Recognition of a gamma-butyrobetaine hydroxylase-like domain by a helical minibinder

The target was a gamma-butyrobetaine hydroxylase-like N-terminal domain-containing protein from Planctomycetales, possibly represented here by a single domain.

Target sequence: MSTPTPQKLRALREERLLEIVWPDERTDRLSYYDLRCACPCAVCIDEITGRPLLNPSQVPADVHARGVEFVGNYALRVDWSDGHSTGIYTWDRLRSLGDKP

Starting binder, 87 residues: SMKLMRAAKRLMKLIKAQAPKKKIKKAMRDVIKELDKLLKSGKLSKRNRKIVKMFRKNLKELLEDEDVEYFEYELTVMNYMNKLMNN

Predicted complex (target, then binder):
Amino acid sequence: MSTPTPQKLRALREERLLEIVWPDERTDRLSYYDLRCACPCAVCIDEITGRPLLNPSQVPADVHARGVEFVGNYALRVDWSDGHSTGIYTWDRLRSLGDKP
Amino acid sequence: SMKLMRAAKRLMKLIKAQAPKKKIKKAMRDVIKELDKLLKSGKLSKRNRKIVKMFRKNLKELLEDEDVEYFEYELTVMNYMNKLMNN
């Protein structure tokens, strides 16, 4: 099942959060640190096994998004302040991250 | 409305080109002006009146925020224009 495009996205820079409002009106607030640690790219996750390659202790606590671009109508690409820019976050992945307590 | 569509297309073009924020804000004010005209016209369906009100509200919030990223503008304009076009 595909997750719909968010209704609204807000960069809450002081809080270091991405706020996502979904079409069903659920609001998720995801920290940049958690988003960075959940980067799905091949440097951060083994594409064959799905095992994490990224060590969360190596991610700066104050990491933030320097830029965000839409990829088609299904994902975001984030340019991180630690120099990492290869992560493509589908709406499904973003929604799933918001399901976590 | 044709005038709203033209104003919104101009705004989206500026956003995607990452034009100076001052130009984007001016184009946003032009879109708000067209939304205000539609609200005053009395010709909107109940559904479209609600969409136009929310679009206007969200654009005003973005105008007041000094720290808005280009993708925030882009998503707001895209979503509300799609809602209005999807009668």

The site comprised the target's T5 and P6, the strand from Q7 to A11, and R13, together with L18, V68, F70, G72, N73 and W91. It offered exposed backbone, basic side chains and a hydrophobic patch. Every structure here was computed, and every statement about binding is a prediction drawn from a modelled interface rather than a measurement.

The starting binder presented helices 3 and 4 and the loop between them. Its E61 formed a salt bridge with target K8, D65 and E72 with R10, and D67 and E69 with R13. Binder F71 and L75 lay on the hydrophobic patch, while N79, Y80 and K83 hydrogen-bonded around target Q7. Each variant was made from the best design so far, and all substitutions refer to the binder.

1. When L75F, M78P and Y80F were introduced, predicted binding was essentially unchanged. In helix 4, F75 kept the leucine's contacts with target P6, K8, L9 and F70 and added T5. Binder F80 lost the tyrosine's hydrogen bond to target Q7, and P78 gave up a marginal contact with T5. Gains and losses may have cancelled, and the starting design was retained.

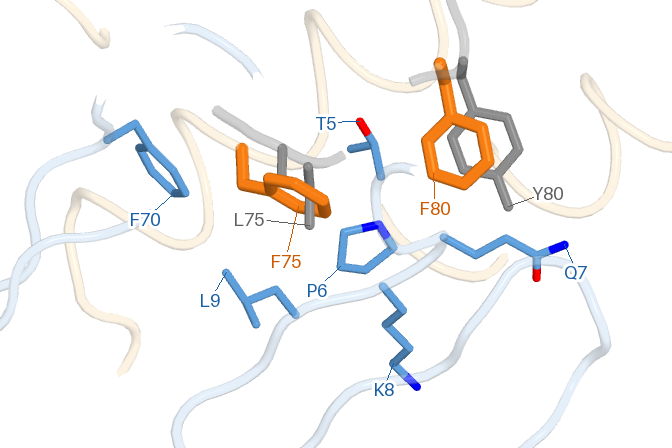
L75F and Y80F beside target P6, Q7, L9 and F70, with old side chains in gray, new ones in orange and target residues in blue. Each close-up shows one of several predicted models, with close polar atoms joined by dashes; the text follows the consensus of the predictions, so the two can differ.

2. The combination of N58Y, D67Q and F71M was expected to weaken binding. The variant could not be placed reliably on the target. Binder D67 had paired with target R13, and F71 had rested against L9, L18, V68 and F70, so the loss of a charge or of a rigid ring could have contributed. The variant was set aside.

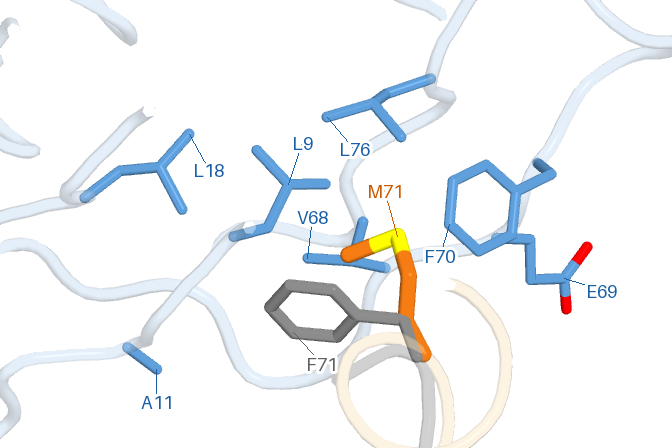
F71M near target L9, L18, V68 and F70, with the variant laid onto the earlier design's pose.

3. With D67S, E69I and E72M in place, the binder was predicted to fall far short of the starting design. No dependable binding mode emerged. The substitutions removed the binder's loop carboxylates facing target R13 and the glutamate that engaged R10 and the backbone of A11. This basic surface probably needed acidic partners, and none of the changes was kept.

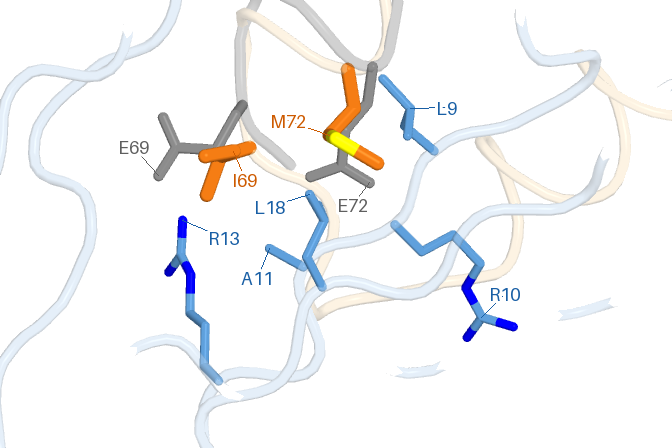
E72M and E69I near target R10, A11 and R13.

4. Under K3E, V68A and L75Y, predicted binding was far better. Binder positions 3 and 68 had no lasting contact with the target before or after. Y75 kept the leucine's contacts with target P6, L9 and F70, gave up K8, reached W91 and hydrogen-bonded to the backbone of P6. Nearby, binder M54 and N58 engaged target Q7, while D67 traded its salt bridge with R13 for a backbone hydrogen bond. A ring with a polar tip plausibly suited a hydrophobic surface edged by exposed backbone, although tyrosine was not tested alone. All three substitutions were carried forward.

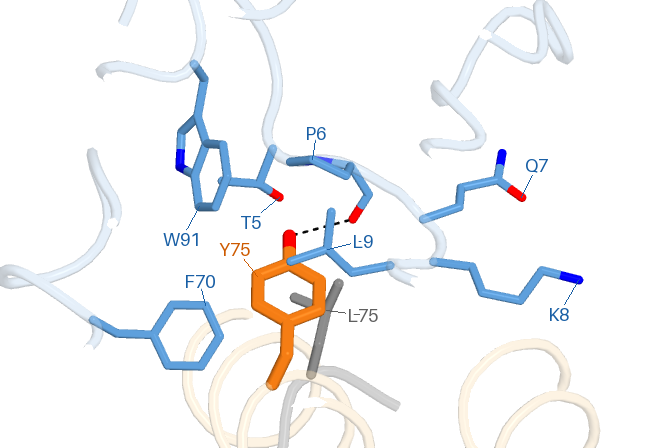
L75Y among target P6, L9, F70 and W91.

5. Relative to the new best design, N58K and E72V made the predicted interaction far weaker. The variant's position on the target was uncertain. Binder N58, in helix 3, had hydrogen-bonded to the backbone of target Q7, and E72 to that of A11. Valine has no polar side chain for such a bond, and lysine added positive charge near a basic strand. Both were dropped.

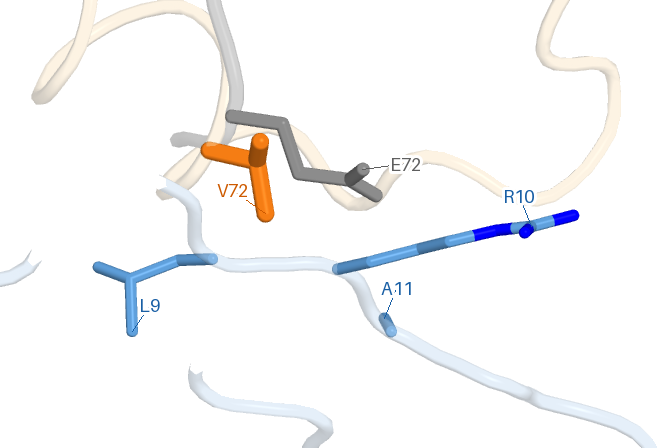
E72V beside target L9, R10 and A11.

6. When E69D and F71L were introduced, modelled binding was greatly weakened. Binder D69 kept the salt bridge to target R13 but lost A11. L71 still met target A11, V68 and F70 but touched L9 in place of L18, and binder M54 and N58 lost their contacts with Q7. The smaller side chains may have seated the binder differently, and neither was adopted.

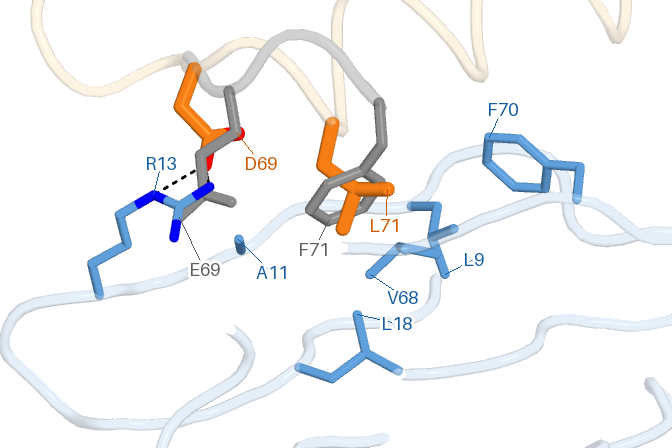
F71L and E69D near target A11, R13, L18 and F70.

7. Together, E74Y and Y75I were expected to weaken binding sharply. The model offered no trustworthy arrangement of the complex. Binder E74 had leaned on target F70, while Y75 had spanned P6, L9, F70 and W91. Isoleucine lacks both the reach and the hydroxyl of tyrosine, and a ring one position earlier apparently did not compensate. The pair was discarded.

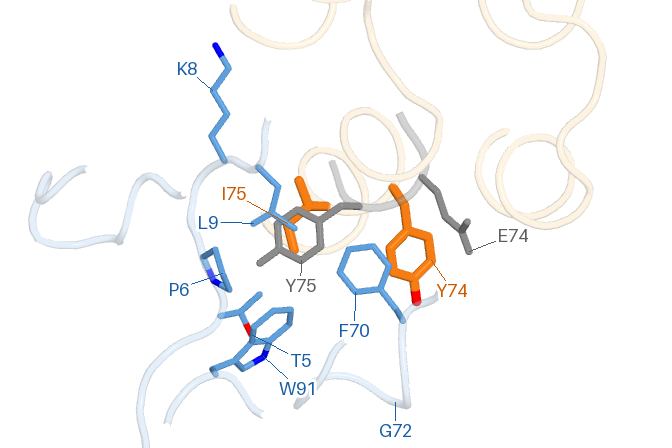
Y75I and E74Y near target P6, L9, F70 and W91.

8. With E74A, M78L and Y80F in place, the binder was predicted to underperform the best design so far. A74 only grazed target F70, though L78 preserved the methionine's contact with that ring. F80 lost the hydrogen bond to the backbone of target Q7. New salt bridges from binder E61 and E72 to target R10 apparently failed to offset these losses and that of the E69 bridge to R13. The changes were not kept.

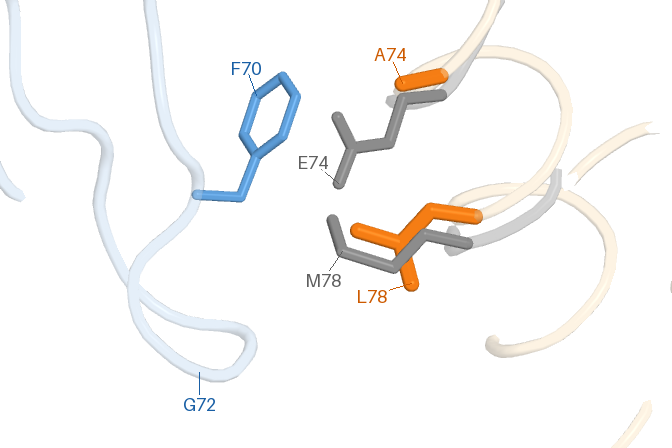
M78L and E74A beside target F70 and G72.

9. Under F71Y, E72V and N82I, predicted binding was worse. Binder Y71 retained target V68 and F70 but lost A11 and L18, perhaps because a hydroxyl suited that nonpolar patch poorly. V72 merely brushed the strand, without the hydrogen bond to target A11, and I82 lost the asparagine's bond to N73. The best design so far stood.

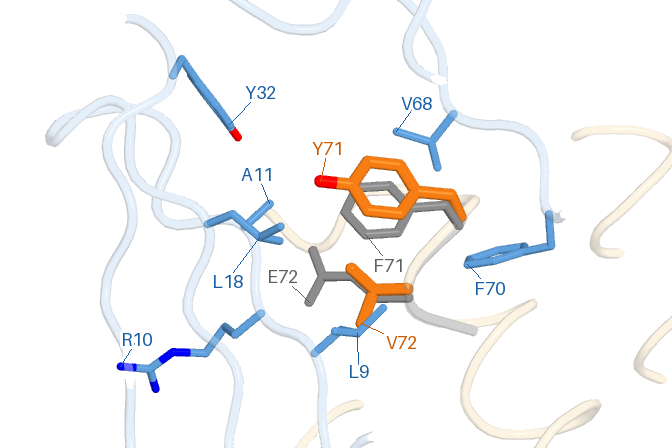
F71Y and E72V near target R10, A11, L18, V68 and F70.

10. Relative to the best design so far, F71L and E72K made the computed interaction much weaker. No binding geometry could be assigned with confidence. The binder lost the ring that had covered target A11, L18, V68 and F70, and a positive charge replaced the glutamate beside R10, where repulsion was plausible. Neither substitution went forward.

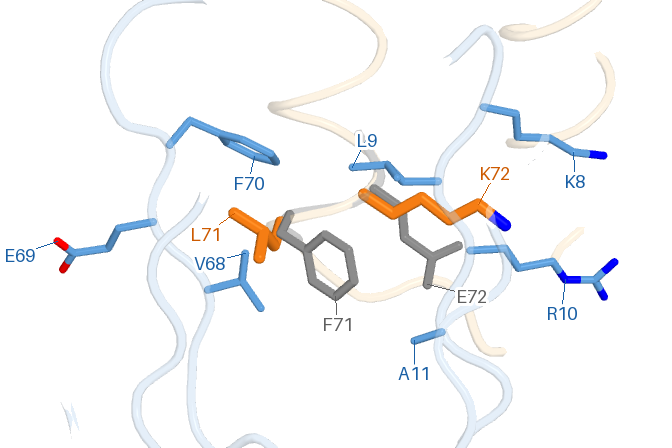
F71L and E72K near target R10, A11, V68 and F70, with the variant laid onto the earlier design's pose.

11. When D67W, F71M and E72Y were introduced, predicted binding fell steeply. The placement of the binder was again unresolved. Bulky rings replaced acidic residues that had bordered target R13 and R10, and flexible methionine replaced the phenylalanine on the hydrophobic patch. Their separate effects could not be distinguished, and all were dropped.

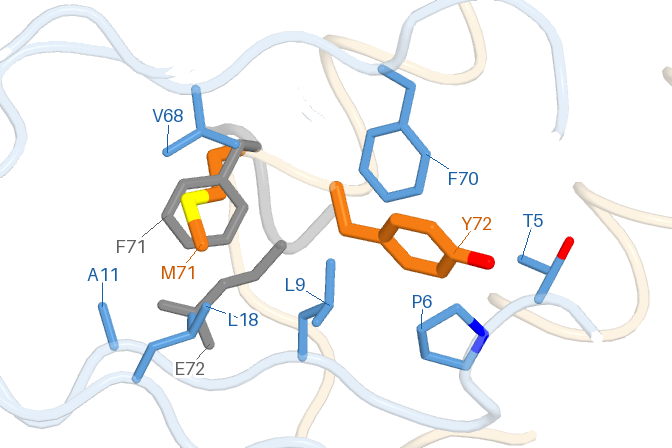
F71M and E72Y near target L9, A11, L18, V68 and F70.

12. The set N58E, E72Q and M78V was expected to weaken binding greatly. Binder E58 exchanged a hydrogen bond to the backbone of target Q7 for a salt bridge with K8, and Q72 reproduced the glutamate's contacts with R10 and A11. However, V78 no longer reached target F70, and binder N79 shifted from T5 and P6 to Q7. The lost charge at position 72 may have mattered, as may a β-branched valine within helix 4. The set was not retained.

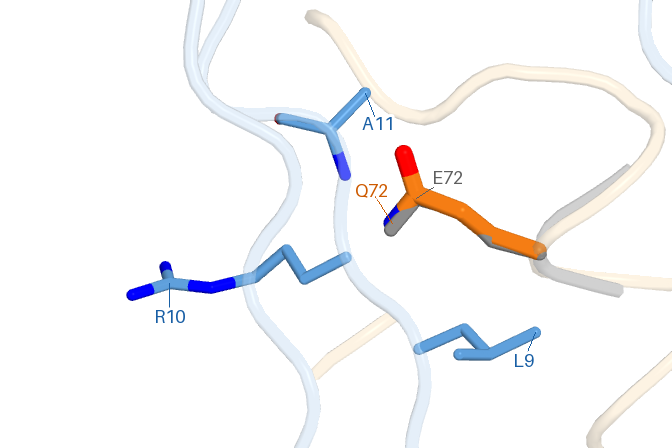
E72Q beside target L9, R10 and A11.

13. With N58S, E72Y and Y75F in place, the binder was predicted to trail the best design so far by a wide margin. Its orientation was poorly defined. The replaced residues had hydrogen-bonded to the target backbone at Q7, A11 and P6, respectively. Phenylalanine preserved the ring at binder position 75 but not its hydroxyl, so lost backbone recognition was a plausible cause. The variant was abandoned.

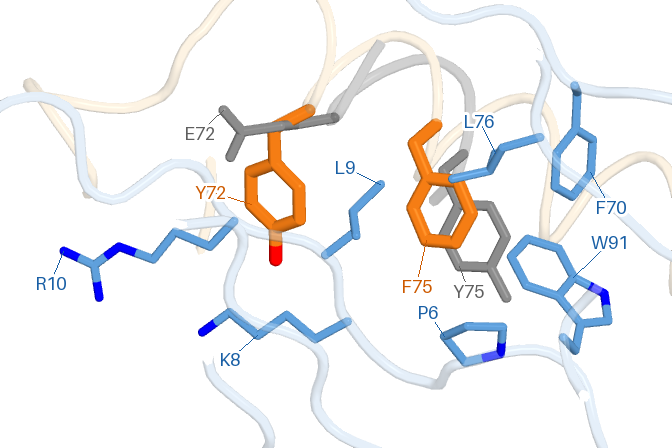
Y75F and E72Y near target P6, L9, R10, F70 and W91.

14. Under K13R and L62Q, predicted binding was better. Neither binder position, in helices 1 and 3 respectively, held a persistent contact with the target before or after. Binder E69 newly rested against target R13, but the contacts did not explain how the substitutions helped. Both were carried forward.

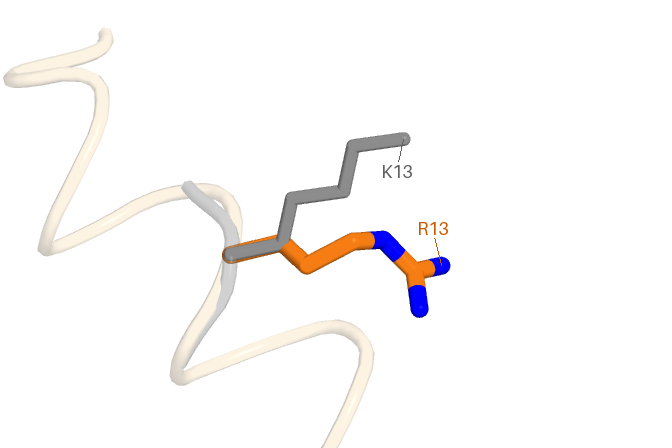
The binder's K13R, with no target residue close enough to be drawn.

15. Relative to this updated design, F71P and N82D made the predicted interaction far weaker. The complex could not be modelled convincingly. Proline removed the ring that lay against target A11, L18, V68 and F70 and may have distorted helix 4, whereas binder N82 had by then only skimmed target N73. Both changes were discarded.

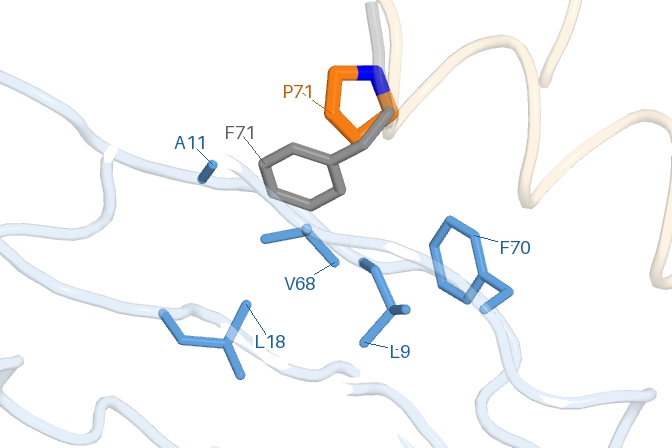
F71P near target A11, L18, V68 and F70.

16. When M54I, F71E and Y75N were introduced, computed binding was severely weakened. No reliable docking was obtained. Binder M54 had touched target Q7, and the rings at positions 71 and 75 had flanked F70. Glutamate and asparagine probably made poor partners for this hydrophobic surface, and the variant was set aside.

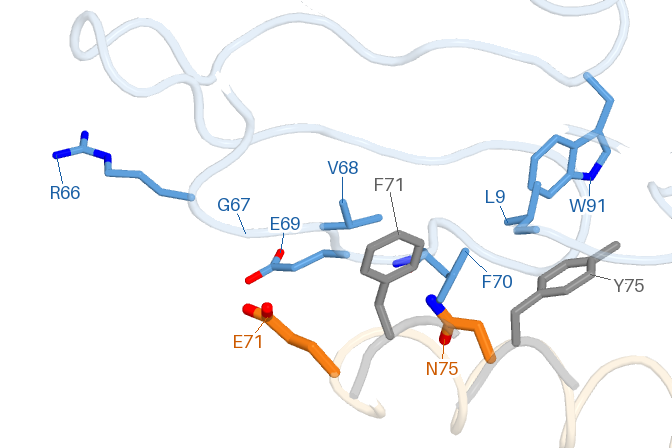
Y75N and F71E near target L9, V68, F70 and W91, with the variant laid onto the earlier design's pose.

17. Combining F71A with Y75L was expected to weaken binding markedly. The binder's location was again in doubt. Both side chains remained nonpolar, but alanine could cover little of the patch around target L18 and V68, and leucine had no hydroxyl for the backbone of P6. Hydrophobicity without sufficient size seemed inadequate, and neither was kept.

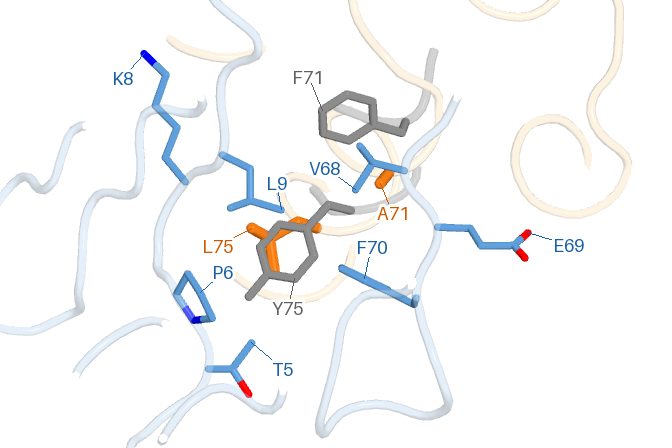
Y75L and F71A near target P6, L9, V68 and F70.

18. With Q62L and Y75L in place, the binder was predicted to perform far below the best design so far. Both substitutions restored starting residues. Binder position 62 stayed clear of the target, while L75 touched P6, K8, L9 and F70 but lost W91 and the backbone hydrogen bond. Because L62 had been tolerated alongside Y75 in variant 4, loss of the tyrosine was the likelier main cause. The reversions were not adopted.

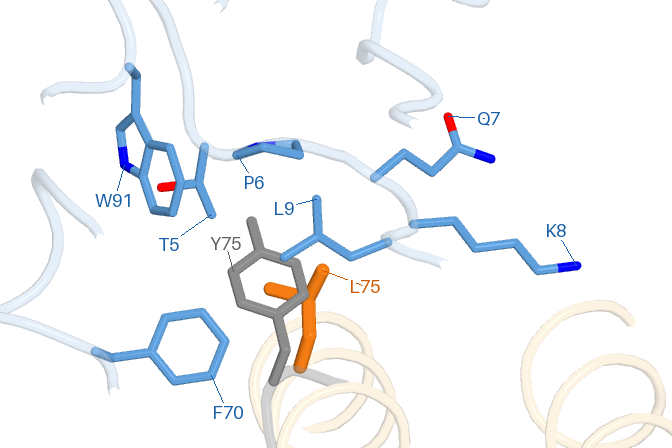
Y75L among target P6, K8, L9, F70 and W91.

19. Under N58R, Y80S and N82D, predicted binding was far worse. Binder R58 hydrogen-bonded to target Q7 and lay against K8, both of which the asparagine by then only grazed, while position 82 remained marginal to N73. S80 lost the tyrosine's bond to the backbone of target Q7, and binder K83 lost its bond to T5. Those losses, or like charges meeting at K8, may have outweighed the new contacts. The variant was dropped.

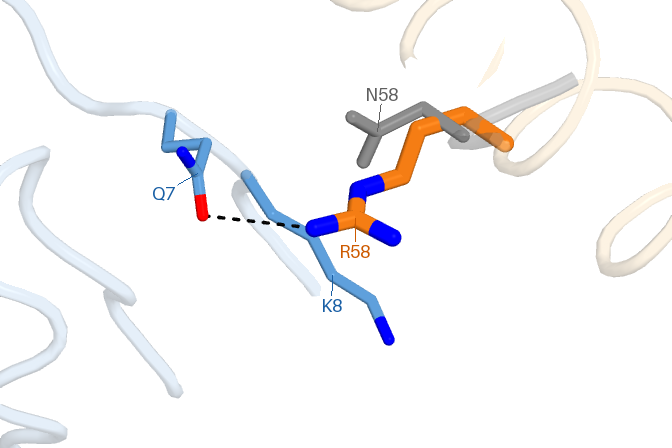
N58R beside target Q7 and K8.

The best design overall was variant 14, carrying K3E, K13R, L62Q, V68A and L75Y. It was predicted to bind far better than the starting design, and its interface was modelled with confidence.

Final sequence: SMELMRAAKRLMRLIKAQAPKKKIKKAMRDVIKELDKLLKSGKLSKRNRKIVKMFRKNLKEQLEDEDAEYFEYEYTVMNYMNKLMNN

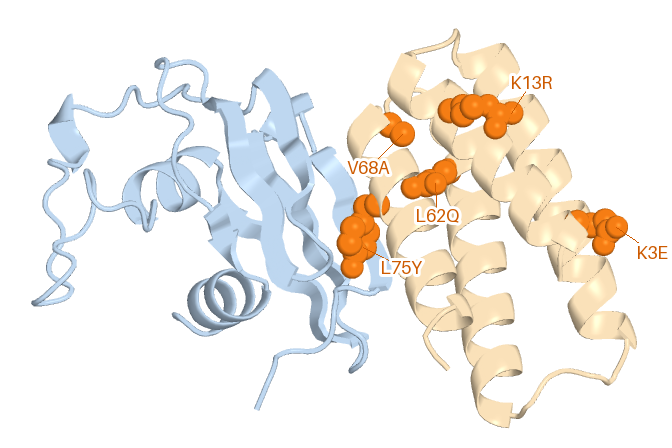
The whole final complex, with the target in pale blue, the binder in pale orange and side chains that differ from the start as orange spheres.

The predictions favored a binder with two aromatic anchors on helix 4. Position 71 was best served by phenylalanine, covering target A11, L18, V68 and F70. Position 75 was best served by tyrosine, reaching across L9 and F70 to W91 while hydrogen-bonding to the backbone of P6. Binder E74 and M78 supplied further contact with target F70.

Around these anchors, the models favored acidic residues along the basic strand, with binder E61 at target K8, D65 at R10, E69 at R13, and E72 lying against R10 and bonding to the backbone of A11. Binder N79, Y80 and K83 provided hydrogen bonds to the target's T5 to Q7 segment, with M54 resting on Q7.

The predictions argued against shrinking either anchor, adding polarity at position 71, replacing E72 even with glutamine, or placing positive charge beside target K8 and R10. New salt bridges did not by themselves ensure better predicted binding. Since every variant combined substitutions, these preferences were inferred from recurring patterns rather than isolated effects.